Designing a minibinder against a DUF488 domain-containing protein

The target was a DUF488 domain-containing protein from Bacillota.

Target sequence: MTIFTMGFTKKSAQTFFELIKANNITALLDIRLNNSSQLAGFSKGCDLNYFLRELCNCSYRYEPIFAPTKALMDSAKSKTMTLRQFEAAYLRLMEERNTLSYFETQYATCDSVCLLCSEDTPEICHRRVLAEMIAGQYPHAAIRHL

Starting binder sequence: GNYTLSELAYEFLKSRGVEITEKEVEEIFKEFKDWKVKSYEIKDNTLIVFFENGSTIELTAKQHGDEYYLRYTVYEQ

The two are predicted to dock like this:
Amino acid sequence: MTIFTMGFTKKSAQTFFELIKANNITALLDIRLNNSSQLAGFSKGCDLNYFLRELCNCSYRYEPIFAPTKALMDSAKSKTMTLRQFEAAYLRLMEERNTLSYFETQYATCDSVCLLCSEDTPEICHRRVLAEMIAGQYPHAAIRHL
Amino acid sequence: GNYTLSELAYEFLKSRGVEITEKEVEEIFKEFKDWKVKSYEIKDNTLIVFFENGSTIELTAKQHGDEYYLRYTVYEQ
Repeated sequence: MTIFTMGFTKKSAQTFFELIKANNITALLDIRLNNSSQLAGFSKGCDLNYFLRELCNCSYRYEPIFAPTKALMDSAKSKTMTLRQFEAAYLRLMEERNTLSYFETQYATCDSVCLLCSEDTPEICHRRVLAEMIAGQYPHAAIRHL
Repeated sequence: GNYTLSELAYEFLKSRGVEITEKEVEEIFKEFKDWKVKSYEIKDNTLIVFFENGSTIELTAKQHGDEYYLRYTVYEQ
């Protein structure tokens, strides 16, 4: 399995969707707590769903089960916790939610998935931590941060 | 550098006990065959390869049961 990760930071719409196509990504998992933001002009979930289907033949799934809680996000943004503390708290949350079992049930047959996180700050973007957690279930897994 | 990603990866993985052939390594990394290596470093159980294009690949030998497997991560520019 190949696990791709993407954010909106410093990407035009053209670059964003061309990366999806060039890597043959057929499933994009939106792991944001809130998918209604138009931070990049195309990042709202309903717009992403349409553009991915029409431009990339790629499915869109909003998967907030993988999102941090609001409290955890707020703690990270206010810098009241270190990156290591954030990662540990996030991993504990993912364990409590049984997210690995959920991922296996929904996506185990996919050759690849792409995890979408917002571009708020690199320190609060959980996509890297989640990608590493998922990759741990599969021998010879690859992670590609686009 | 005068080393390719596949040459560096093979030597590293072999040194970490990953059971893998040169041909298998070349196949795994064939997408990156035109990426020119700028430098590399080995830190703990990880080979980190820096490319002229600004991208980075990190390779780790991961234990899964009684065997060691390749895990790699690509940070694309």

All structures and binding effects described here were computed, and none was measured.

1. The first step made the replacement H64K in the binder's third strand, and predicted binding was improved. H64 had made no lasting contact with the target, whereas the longer lysine just reached the target's Q137 and P139. Nearby, binder Y69 stopped resting against target H140. Such marginal contacts did not clearly explain the gain, but this design became the running best.

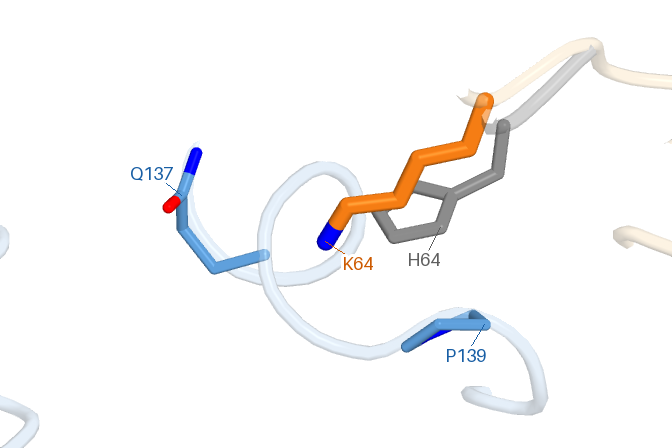
H64K beside target Q137 and P139, with the old side chain in gray, the new one in orange and the target's residues in blue. Each close-up shows one of several predicted models, with close polar atoms joined by dashes; the text follows the consensus of the predictions, so the two can differ.

2. R71K, in the binder's fourth strand, was predicted to be neutral. The arginine had hydrogen-bonded to the backbone of target A135 and A141 and lain against A135. Lysine kept those bonds, added others to the backbone of Y138 and P139, and leaned on P139 instead. Either long, positive side chain could apparently serve the carbonyl groups at the end of this target helix. The running best kept R71.

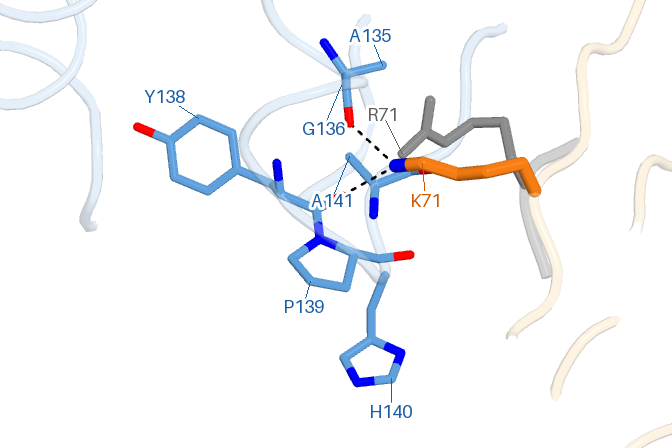
R71K with target A135, G136 and the stretch from Y138 to A141.

3. With E58S/R71Y/T73E/E76N, predicted affinity was far lower, and the binder could no longer be placed reliably on the target. Binder E58 had had no stable partner, but R71 had bonded to the target backbone, T73 had sat against target I143, and E76 had formed a salt bridge with target R144. Several fourth-strand contacts were thus disturbed together, so no single replacement could be blamed. None was kept.

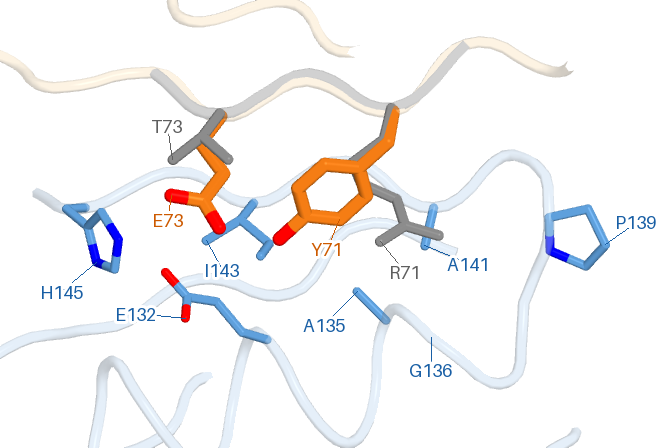
R71Y and T73E laid onto the earlier design's pose, near target residues including A135, A141 and I143.

4. Y69F left predicted binding essentially unchanged. Both rings rested on target P139, suggesting that the tyrosine hydroxyl mattered little. Elsewhere, binder Y68 gained contact with target H140, and binder L70 formed backbone hydrogen bonds with target P139 and A141, while binder R71 lost its bond to target A135. This rearrangement brought no net benefit, and Y69 stayed.

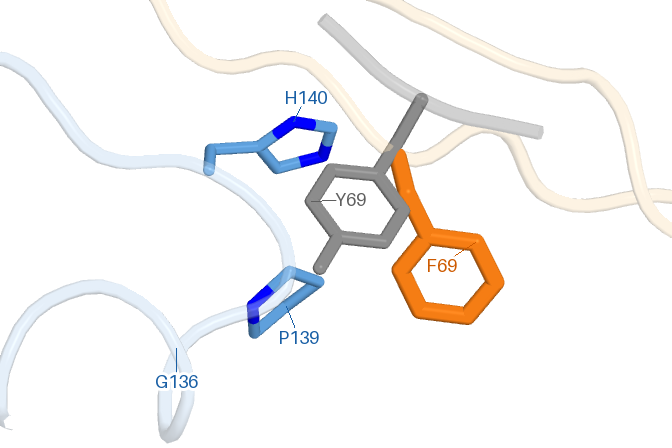
Y69F next to target G136, P139 and H140.

5. The pair F32L/Y75H was predicted to be strongly deleterious and gave no trustworthy model of the complex. In the running best, F32 reached from a binder loop to target R144, and binder Y75 lay against target H145. Both replacements shrank an aromatic residue and may have removed useful packing surface, although their effects could not be separated. The pair was discarded.

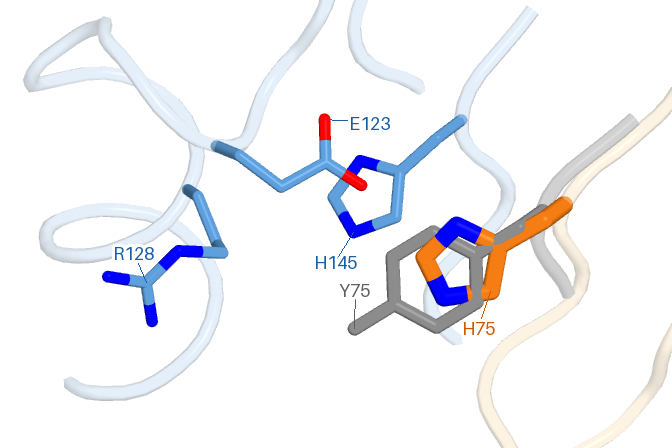
Y75H with target E123, R128 and H145.

6. For T73D/Y75E, predicted binding was much weaker, and the binder's position became uncertain. The original side chains had covered target I143 and H145, respectively. Their replacements put neighboring negative charges on one face of the strand, where they would probably repel each other and be costly to bury, particularly against isoleucine. The running best stood.

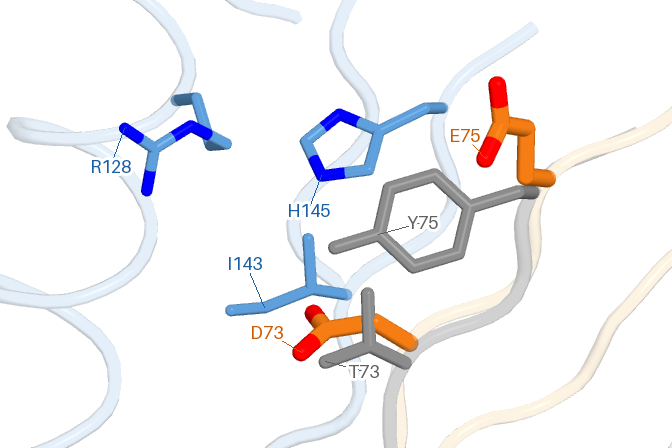
T73D and Y75E superimposed on the earlier design's pose, with target R128, I143 and H145.

7. E76A, made alone, was expected to reduce affinity sharply. The glutamate had formed a salt bridge with target R144, packed against target L146 and shared a backbone hydrogen bond with target H145. With alanine, no dependable bound arrangement emerged. Because alanine could in principle still make the backbone bond, the loss pointed to the side chain's charge, its packing, or both. E76 was retained.

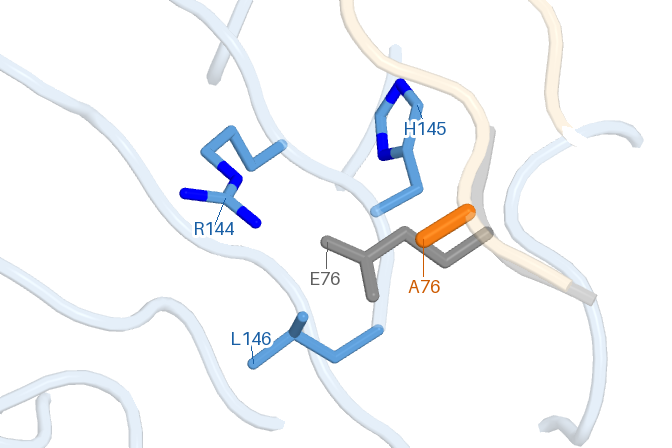
E76A beside target R144, H145 and L146.

8. At the same position, E76G gave a far lower predicted affinity than the running best, with no convincing placement on the target. Glycine offered neither a charge for target R144 nor a side chain for L146, and its flexibility could have loosened the strand. Since alanine had also fared badly, the missing glutamate was the simpler explanation. This replacement was dropped too.

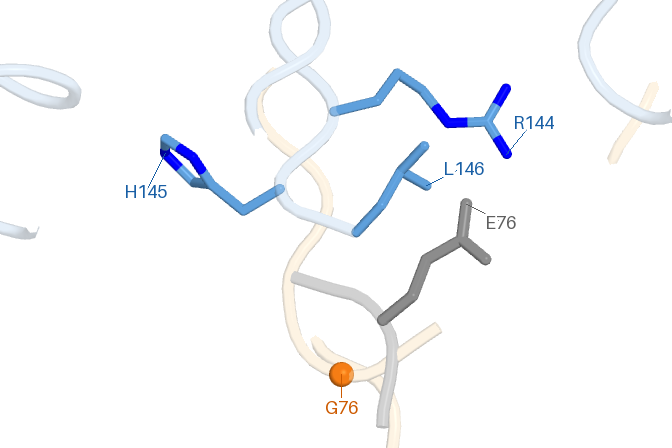
E76G with the target's R144, H145 and L146.

9. Predicted binding was reduced by L70F/Y75W. At binder position 70, phenylalanine only grazed target P139 and H140, as leucine had. At position 75, tryptophan kept the contact with target H145 and spread onto P122, E123 and R128. A broader footprint therefore did not guarantee a better design, and the contacts did not reveal which replacement carried the cost. Neither was carried forward.

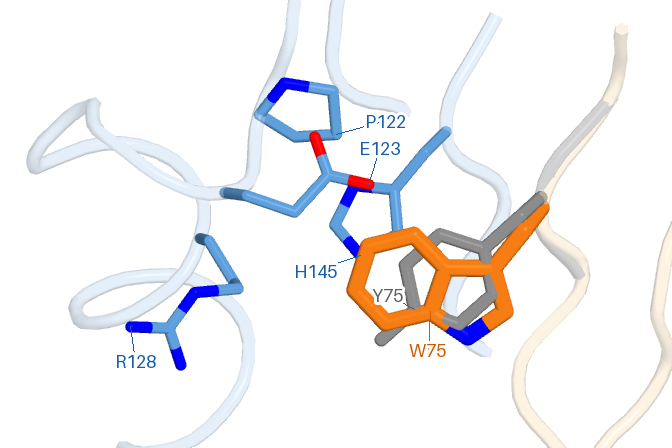
Y75W among target P122, E123, R128 and H145.

10. F32M/V74T was expected to enhance affinity. Methionine lay against target R144, as phenylalanine had. Threonine, branched like valine and similarly suited to a strand, also touched R144 and preserved the backbone hydrogen bonds to target I143 and H145. Binder Y69 regained its contact with target H140. A flexible methionine and a more polar threonine may have suited the charged arginine better, but neither was tested alone. Both entered the running best, joining K64.

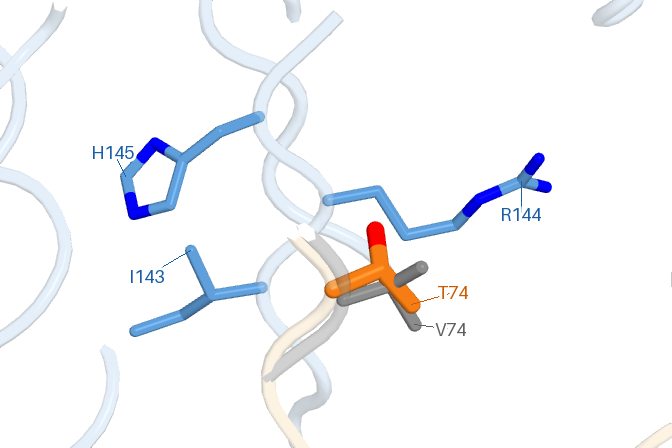
V74T alongside target I143, R144 and H145.

11. Y69R/Y72F/T73V/Y75Q made predicted binding far weaker, leaving no reliable model of the bound state. Binder Y69 had rested on target P139 and H140, Y72 on A142, T73 on I143, and Y75 on P122 and H145. Losing the rings at 69 and 75 was a plausible cause, though the subtler removal of hydroxyl groups at 72 and 73 could also have mattered. The design from step 10 remained the running best.

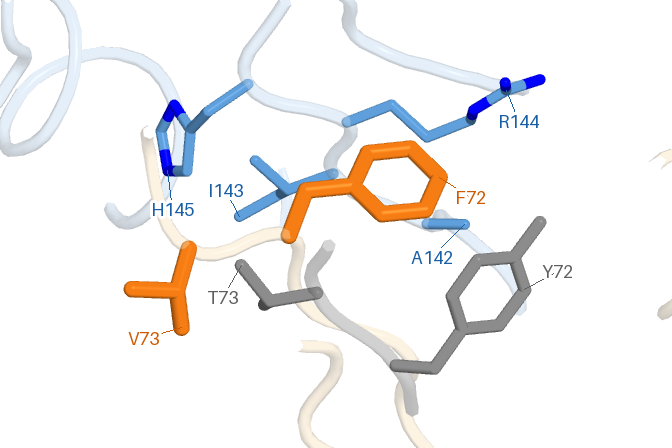
Y72F and T73V placed on the earlier design's pose, with target A142, I143, R144 and H145.

12. The combination K64R/Y69L/R71K/E76D was predicted to be highly deleterious. Binder R64 lost the lysine's contact with target P139, and L69 kept P139 but let go of H140. Binder K71 bonded to the target backbone only at Y138, where arginine had also reached A135 and A141. The shorter D76 retained the glutamate's contacts, including the salt bridge, but binder M32 came away from target R144. New backbone bonds from binder L70 and Y72 to the target's P139 to A141 loop evidently did not compensate, and the whole set was rejected.

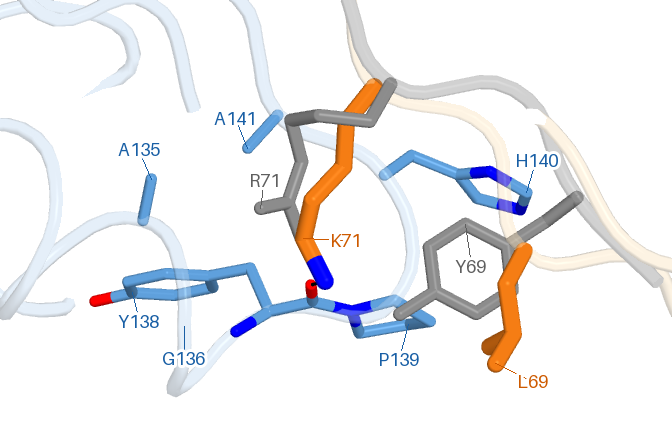
R71K and Y69L near target A135, G136 and Y138 through A141.

13. After the single replacement T73M, predicted affinity was much lower, and no credible docking arrangement was found. Threonine had fitted against target I143, between binder residues 72 and 74, whose backbones paired with the target strand. Methionine may have been too long for that space, or may have supported the strand less well than a short, branched residue. The running best kept T73.

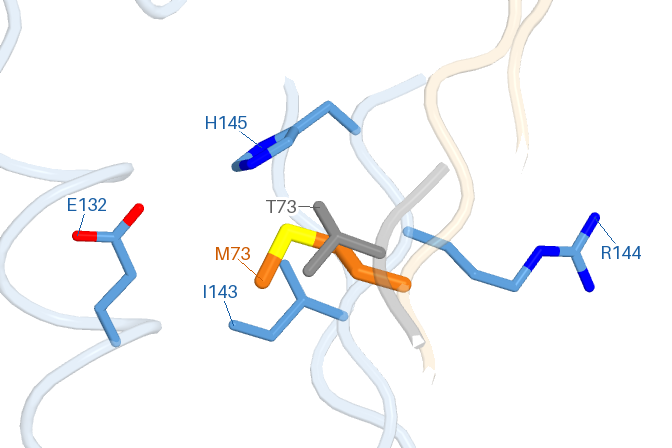
T73M overlaid on the earlier design's pose, with target E132, I143, R144 and H145.

14. S6N/I28T/S55N/Y68K was predicted to be beneficial. These binder positions lay in the first helix, second helix, third strand and fourth strand, respectively, and none contacted the target consistently before or after. At the interface, binder Y69 lost its contact with target H140. The contacts did not explain the gain, which may have arisen indirectly through the binder's own fold or surface. All four replacements passed into the running best.

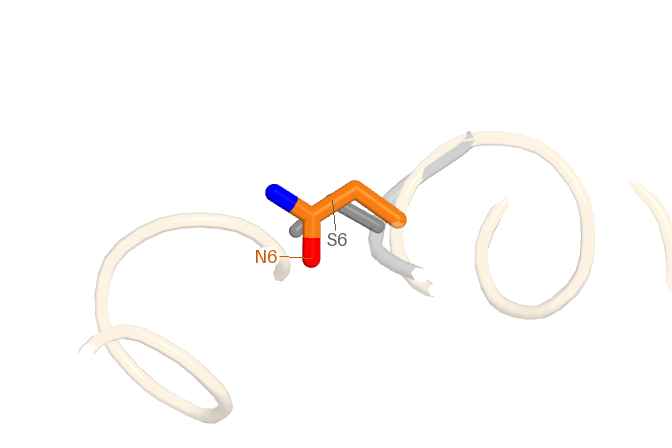
S6N on the binder, with no target residue close enough to be drawn.

15. With R71W, predicted binding was greatly reduced. The arginine had hydrogen-bonded to the backbone of target A135, Y138, P139 and A141. Tryptophan lay against target A135, G136 and I143 but made none of those bonds. Together with the neutral result for lysine in step 2, this suggested that the site favored a flexible, positive hydrogen-bond donor over a large ring. R71 stayed.

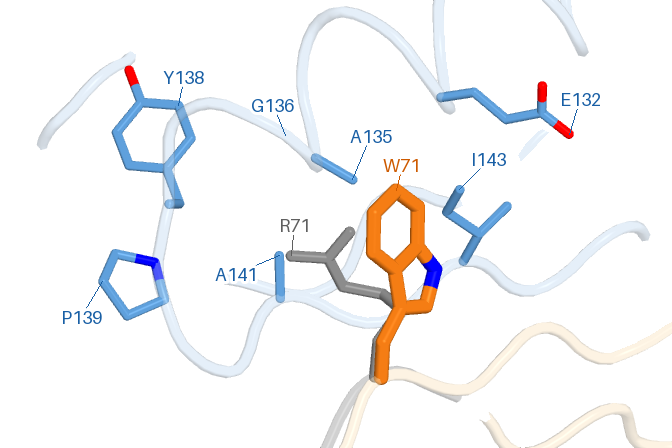
R71W amid target residues including A135, G136, Y138, P139, A141 and I143.

16. K64F/E67Q/Y69L/E76A was expected to reduce affinity severely, and the complex could not be modelled with confidence. Binder K64 and E67 had only brushed target P139 and H140, respectively, while Y69 had rested on P139. E76A removed the charged partner of target R144 and had been very damaging alone in step 7, making it the likeliest cause, though the others may have contributed. None was adopted.

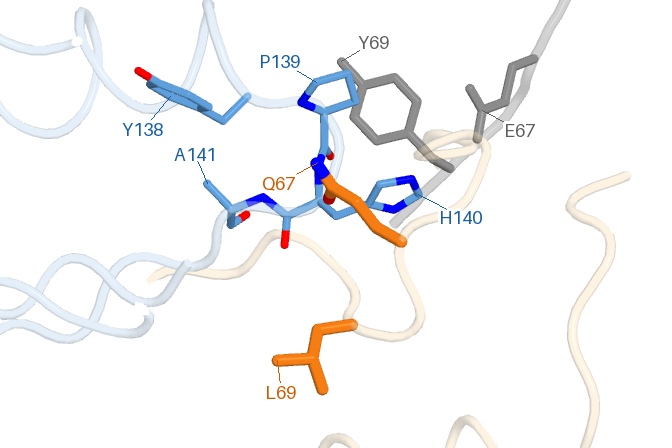
Y69L and E67Q laid onto the earlier design's pose, with target Y138, P139, H140 and A141.

The best design overall came from step 14 and carried S6N/I28T/F32M/S55N/H64K/Y68K/V74T. Its predicted binding was far stronger than that of the starting design, and its interface was modelled with confidence.

Final binder sequence: GNYTLNELAYEFLKSRGVEITEKEVEETFKEMKDWKVKSYEIKDNTLIVFFENGNTIELTAKQKGDEKYLRYTTYEQ

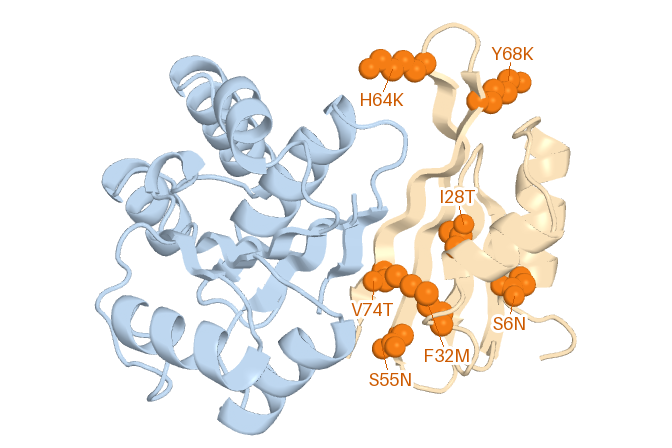
The whole final complex, with the target in pale blue, the binder in pale orange and the side chains that differ from the start as orange spheres.

The predictions favored a binder strand paired with the target's last strand, through backbone hydrogen bonds from binder positions 72, 74 and 76 to target I143 and H145. Single replacements gave the clearest guidance on side chains. Position 71 favored arginine or lysine, able to donate hydrogen bonds to the target backbone between A135 and A141. Position 73 favored compact threonine against target I143, and position 76 favored glutamate beside target R144 and L146. At position 69, either tyrosine or phenylalanine served against target P139.

The best model also surrounded target R144 with a salt bridge from binder E31 and packing from M32 and T74, and placed binder Y72 on target A142 and binder Y75 on target P122 and H145, although these contributions were never isolated. The predictions argued against tryptophan at 71, methionine at 73 and removing the side chain at 76. Less directly, they argued against acidic residues at 73 and against replacing Y75. Added contact alone was a poor guide, and every predicted gain left the strand pairing and the charged contacts intact.